Target, a bacterial acetoacetate decarboxylase: MSNHYEIQGQTVKLPVEVRDASSGTVMYRVDRQAACRIIPPEFEADESAPGQTQLCLVMVDYRDNDLGDYNEVGVVFFVRPKGQPEAEIGTYIHRLPVNQSFTQQAGLEIWGFPKTVEEIDFSVSENSATCVLTMGGEHALTLTLPRGGDAETAETPAVGYTLIEGSPHRIAFSRGGKQEGTHPGGDGVSLELGSHPMADELRSLGLPDLPPLLSSWSEHFFGTFGEVEKL

Starting binder, a nanobody: QWQLVESGGGLVQAGGSLRLSCTASGFSISNYNMGWYRQTAGNEREWVAWIRTKGSTRYADSVKGRFTISRDNAKNTVYLQMNSLKPEDTAVYYCAALAPRGFGWLFGLYWGQGTPVTVSS

The site consists mostly of β-strands, with hydrophobic target residues such as V58, F78, I93 and L213 alongside polar ones such as T91 and T182. Target loops add P184 and the acidic D46. The nanobody meets this surface with its CDR3 loop and with parts of CDR1, CDR2 and the framework.

Nothing here is measured in a lab: every structure and outcome is a computer prediction. Each mutant is compared with the parent sequence, meaning the best design so far. All swaps are in the binder, and numbering runs sequentially along each chain rather than by an antibody scheme.

## Mutant 1: W105R

Q: W105 in CDR3 rests against target V58, V76 and F221. True or false: W105R is predicted to outperform the parent sequence in binding.

A: False, it is predicted to do far worse. The mutant has no reliable placement on the target, so its contacts are unknown. A positive charge probably suits this hydrophobic patch poorly.

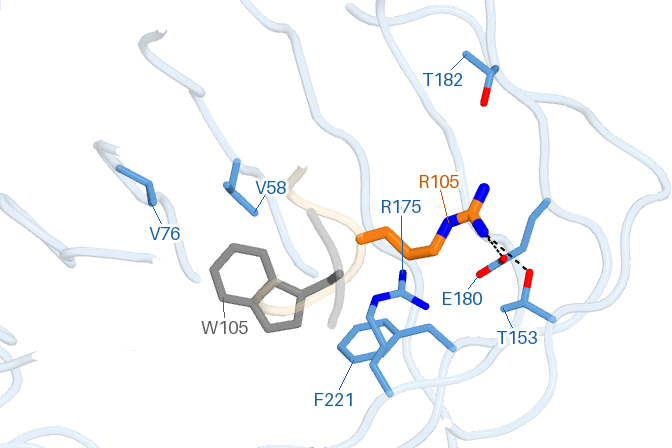
W105R, with the old side chain in gray, the new one in orange, and target residues including V58, V76 and F221 in blue. Here and below, any dashes link polar atoms that lie close in one sampled model; the text goes by what most predictions agree on, which may be fewer bonds.

## Mutant 2: F103Y

Q: F103 in CDR3 touches target T91, I93, G160 and F173, and its backbone hydrogen-bonds to T91. Should F103Y be avoided?

A: Not necessarily; the prediction is neutral, and the parent sequence stays. Tyrosine keeps the backbone bond, adds a hydrogen bond to target E72 and lies against I93, L96, F113, F173 and F225. Binder W50 also gains contact with target T182. The new bond may only repay the cost of taking a hydroxyl out of water.

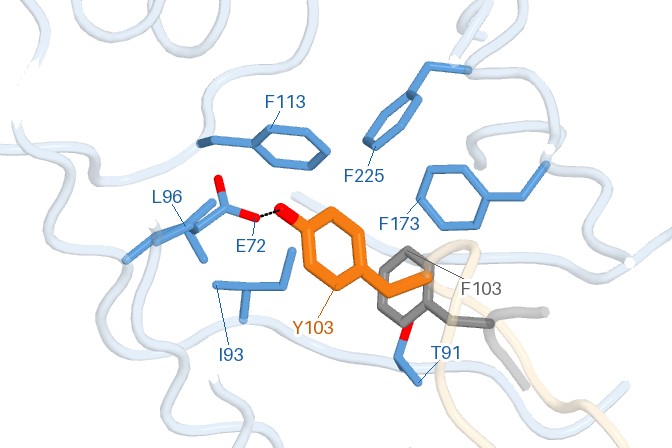
F103Y among target residues including E72, T91, I93 and F173.

## Mutant 3: L106E

Q: L106 in CDR3 contacts target T25, C56, V58, V76 and T91. Predict the direction in which L106E shifts affinity.

A: Neither direction; computed affinity is about the same, and leucine stays. Glutamate retains only the contacts with target C56 and T91. The contacts do not explain why a charge and reduced packing cost so little here.

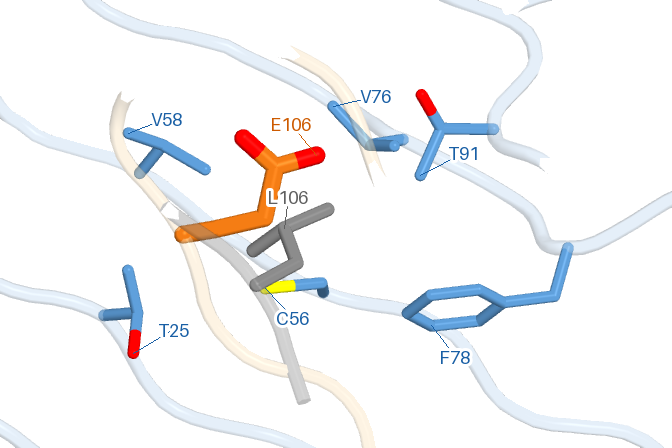
L106E with target T25, C56, V58, V76, F78 and T91.

## Mutant 4: R101S

Q: R101 in CDR3 forms a salt bridge with target D46 and leans on F78 and I89. True or false: R101S is expected to bind better than the parent sequence.

A: False, it is expected to underperform, and its position on the target is uncertain. Serine is short and uncharged, so it probably forfeits both the salt bridge and the packing of arginine's long stem.

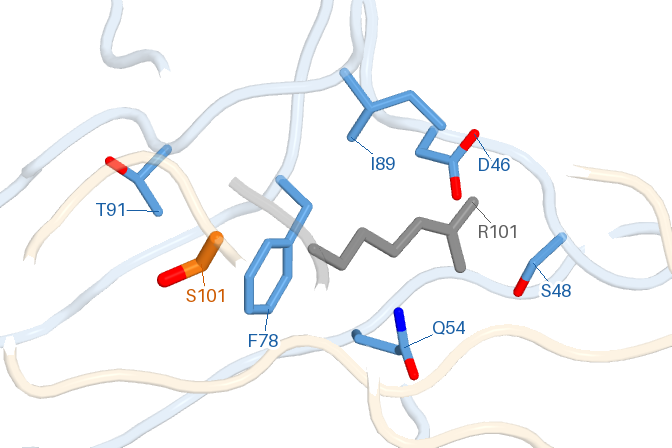
R101S near target residues including D46, F78 and I89.

## Mutant 5: W105Y

Q: The parent sequence still has W105 against target V58, V76 and F221. Should W105Y be avoided?

A: Not necessarily; modelled binding is about level, so the swap is not adopted. Tyrosine touches target S23, V58, V60 and F221 and hydrogen-bonds to E72, while binder R52 loses its bond to the backbone of target T182. A smaller uncharged ring seems an adequate substitute, with gains and losses roughly cancelling.

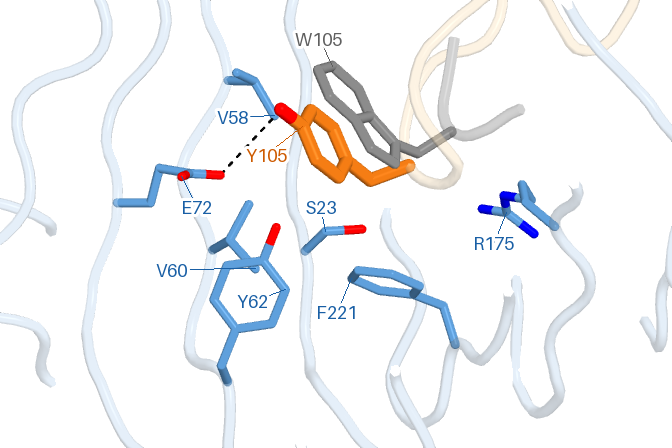
W105Y with target residues including S23, V58, E72 and F221.

## Mutant 6: L98G

Q: L98, near the start of CDR3, sits against target T182 and L214. Which way does L98G shift predicted affinity?

A: Downward; affinity is predicted to drop, and no dependable bound arrangement emerges. Glycine removes the hydrophobic side chain and may also loosen the base of the loop.

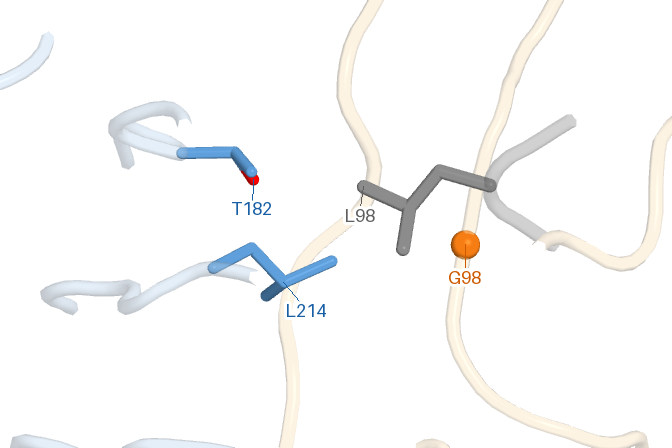
L98G beside target T182 and L214.

## Mutant 7: G108R

Q: G108 in CDR3 only grazes target M27. True or false: G108R is predicted to bind better than the parent sequence.

A: True, and the predicted gain is large, so G108R is carried forward. Arginine forms a salt bridge with target D46 and lies along F78 and I89. Binder R45, R101 and W105 lose their packing with target R29, I89 and V76, respectively. The likely advantage is that a nearly idle position now matches both the charge and the hydrophobic surface of this patch.

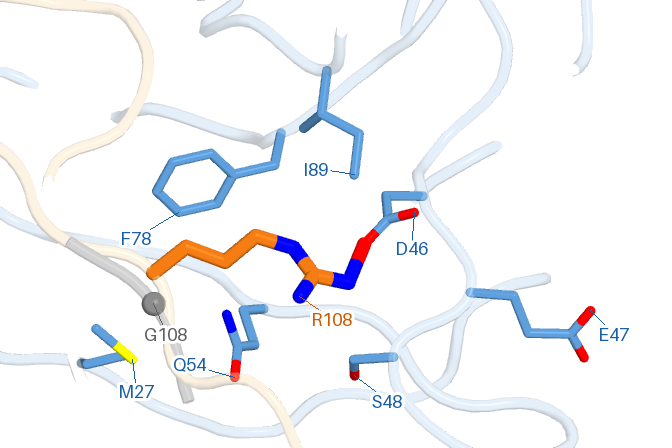
G108R with target residues including M27, D46, F78 and I89.

## Mutant 8: R58Q and F103Y

Q: R58 in CDR2 brushes target H183. Binder F103 contacts target T91, I93, F113 and F173, with a backbone hydrogen bond to T91. Should the pair R58Q and F103Y be avoided?

A: No, it boosts predicted binding, and both swaps join the parent sequence. Q58 settles against target P184. Y103 keeps the backbone bond and touches target T91, I93, F173 and F225. F103Y alone is neutral in an earlier background, but R58Q is never tested alone, so neither swap can take the credit.

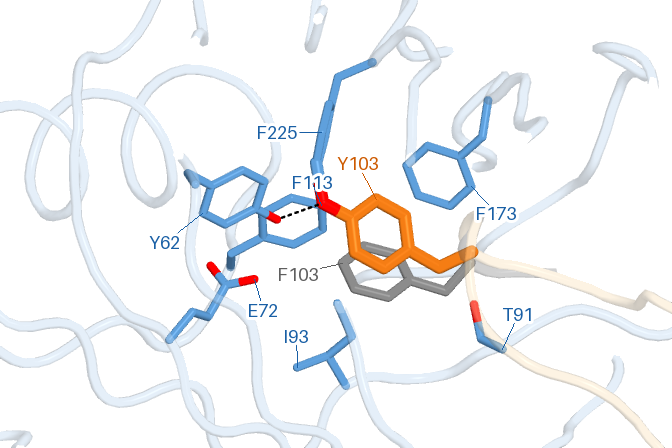
The F103Y swap of this pair, with target residues including T91, I93, F173 and F225.

## Mutant 9: G104D and L109Y

Q: In CDR3, G104 lightly touches target R175 and F221, while L109 contacts target L213 and hydrogen-bonds through its backbone to Q54. Predict how G104D with L109Y shifts affinity.

A: Downward; computed affinity falls steeply. The mutant cannot be placed with confidence. Both swaps add bulk and might crowd the loop, but this pair alone cannot show which is responsible.

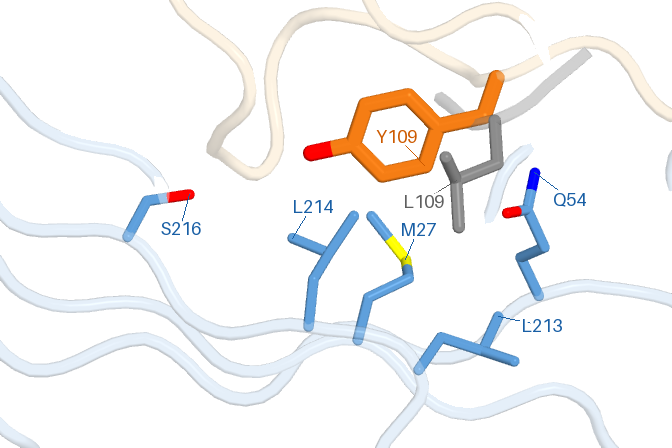
The L109Y swap of this pair, with target M27, Q54, L213, L214 and S216.

## Mutant 10: R101W

Q: In the current parent sequence, R101 of CDR3 rests on target F78. True or false: R101W would improve modelled binding.

A: False, modelled binding weakens. Tryptophan only skims target E88, and binder Y103 loses its backbone bond to target T91. Binder L98 gains contact with target T182 and binder W105 bonds to target Y62, evidently without compensating. Since serine also does worse, this position seems to favor arginine's flexible reach and charge.

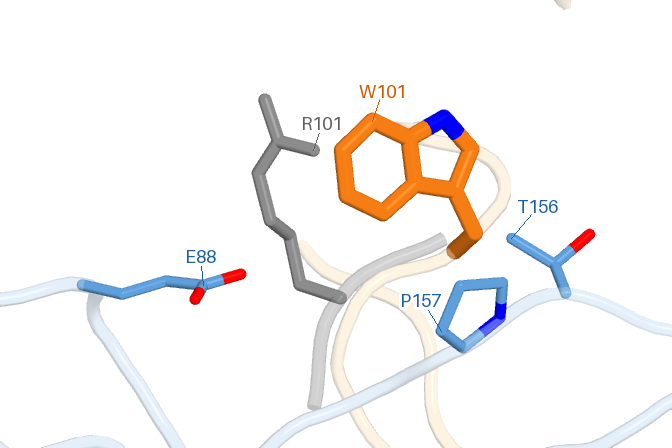
R101W near target E88, T156 and P157, with the parent binder laid onto the mutant's pose.

## Mutant 11: L109Y

Q: L109 in CDR3 lies against target L213, and its backbone bonds to target Q54. Should L109Y on its own be avoided?

A: Yes, predicted binding drops sharply, leaving no trustworthy complex to inspect. Tyrosine's larger, more rigid side chain may not fit where leucine does. This swap could account for the fall in mutant 9, though that does not clear G104D.

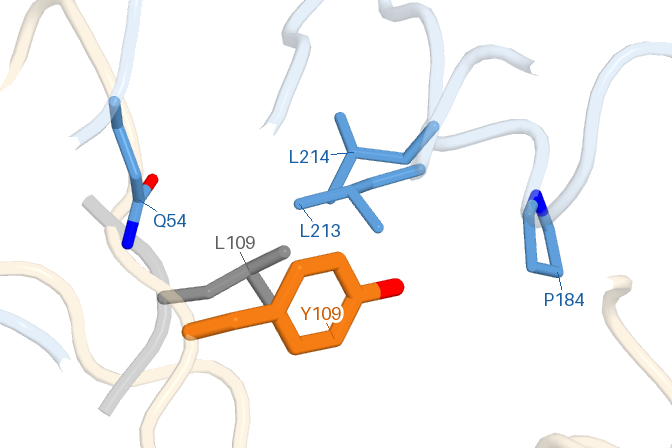
L109Y with target Q54, P184, L213 and L214.

## Mutant 12: P100F and L109Y

Q: P100 in CDR3 has no consistent target contact, whereas L109 meets target Q54 and L213. Predict the direction in which P100F with L109Y moves affinity.

A: Downward; the expected loss is large, and the binding geometry is unresolved. P100F fails to rescue L109Y, and its own effect remains unknown.

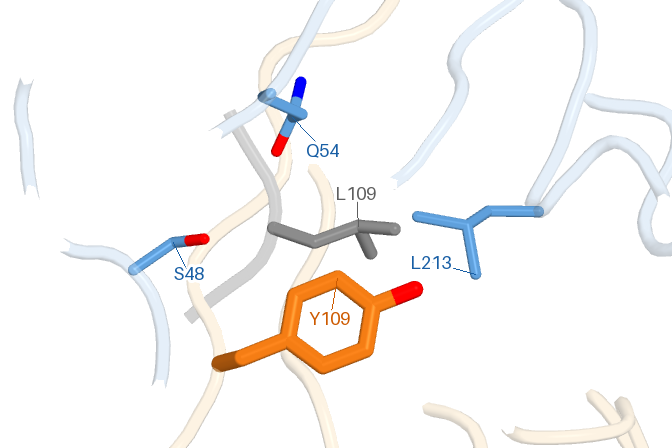
L109Y near target S48, Q54 and L213, with the double mutant laid onto the parent's pose.

## Mutant 13: G102W

Q: G102 in CDR3 makes only glancing contact with target T91, A158, V159 and F173. True or false: G102W is predicted to outperform the parent sequence.

A: False, it is predicted to underperform. Tryptophan reaches target T153, R175 and E180, and neighboring contacts shift. Binder Y103 and L106 now meet target F78, which binder R101 leaves. Y103 also gains target I89 but loses its backbone bond to T91, and binder W50 loses its packing with target T182. The bulky ring probably forces a less favorable loop arrangement.

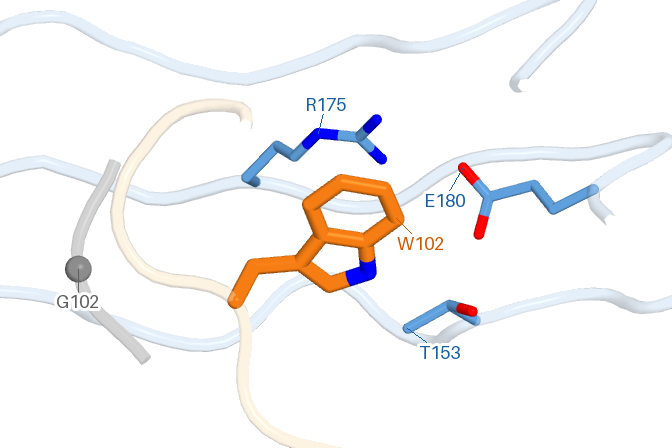
G102W near target T153, R175 and E180, with the parent binder laid onto the mutant's pose.

## Mutant 14: G104D

Q: G104 in CDR3 sits just within reach of target R175 and F221. Should G104D on its own be avoided?

A: Yes, computed binding drops. Aspartate finds no lasting target contact, not even a salt bridge with R175, although binder F107 gains contacts with target T25, V26 and L214. Glycine may permit a backbone turn that aspartate makes less comfortably.

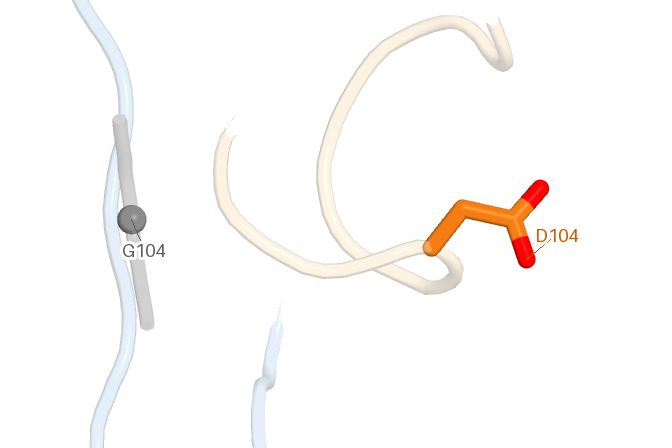
G104D, with the parent binder laid onto the mutant's pose and no target residue close enough to draw.

## Mutant 15: W105T

Q: W105 in CDR3 now lies against target T25, V58, V60 and F221. Predict the direction in which W105T shifts affinity.

A: Upward; affinity is predicted to rise, and W105T is carried forward. Threonine hydrogen-bonds to target S23 and T25 and to the backbone of G24 and T25, while its own backbone bonds to S23, T25 and S216. It also nestles against target S23, S216, W217 and S218. Binder F107 gains target T25, L214 and S215, whereas binder Y103 loses its hold on target T91 and F173.

A small, uncharged polar residue probably lets the loop approach these strands closely enough to form a hydrogen-bond network. Tryptophan, tyrosine and arginine may all be too large for that.

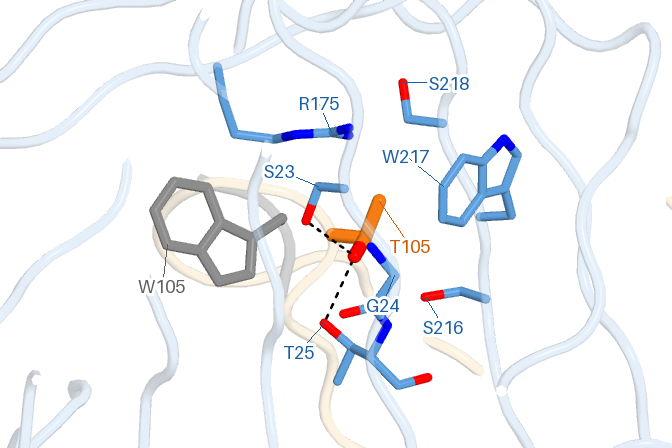
W105T with target residues including S23, G24, T25 and S216.

## Mutant 16: Y103A

Q: Y103 in CDR3 now contacts target V58, I93 and F225. True or false: Y103A is expected to bind better than the parent sequence.

A: False, it is expected to bind less well, so tyrosine stays. Alanine reaches only target F225. Binder T105 loses its packing with target S216, although binder L109 gains target L214. Given that phenylalanine and tyrosine perform alike in mutant 2, the aromatic ring is probably what fills this hydrophobic space.

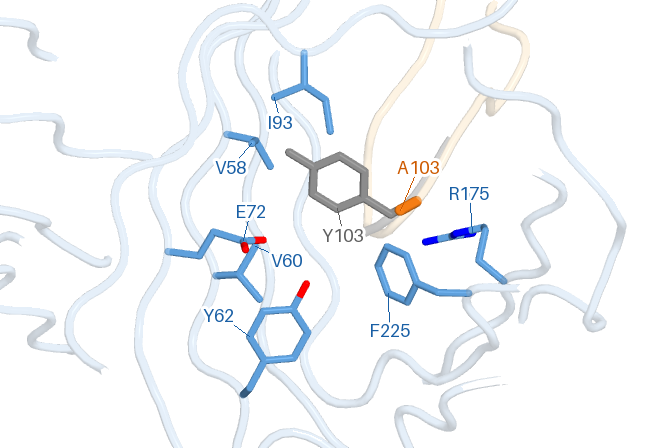
Y103A with target residues including V58, I93 and F225.

## What this target wants

The best design overall is mutant 15, which carries R58Q, F103Y, W105T and G108R. It ranks far above the start in predicted binding, and its interface is modelled with confidence.

Final sequence: QWQLVESGGGLVQAGGSLRLSCTASGFSISNYNMGWYRQTAGNEREWVAWIRTKGSTQYADSVKGRFTISRDNAKNTVYLQMNSLKPEDTAVYYCAALAPRGYGTLFRLYWGQGTPVTVSS

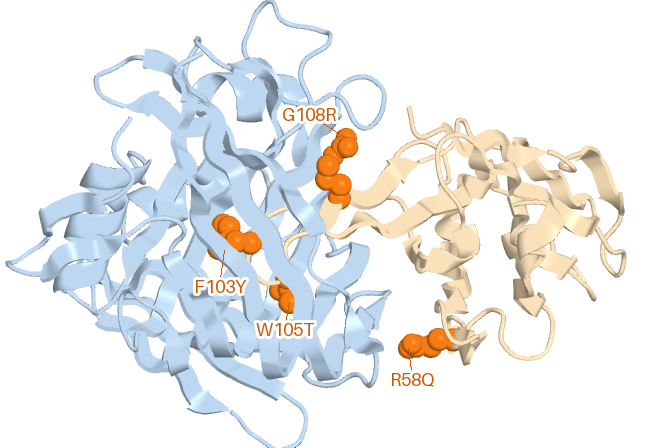
The whole final complex, with the target pale blue, the binder pale orange, and the side chains of R58Q, F103Y, W105T and G108R as orange spheres.

The predictions favor a CDR3 that matches each patch of the site. At binder position 108 they favor arginine, which pairs with target D46 and covers F78 and I89. Arginine is also preferred at 101, where it ends up on target F78 with a salt bridge to E88. Position 105 does best with a small hydrogen-bonding threonine beside target S23, T25 and S216, and position 103 with an aromatic ring near target I93 and F225. Leucines at 98 and 109 suit target L214 and L213, respectively.

Around the loop, binder N33, W50 and R52 hydrogen-bond to target T182, binder W47 and Q58 meet target P184, and binder Y37 and W111 cover target L213. None of these positions is tested on its own.

The predictions most strongly disfavor arginine at binder position 105 and tyrosine at 109. They also argue against trimming L98, R101 or Y103 to a tiny residue, placing tryptophan at 101, or replacing the glycines at 102 and 104 with tryptophan and aspartate, respectively.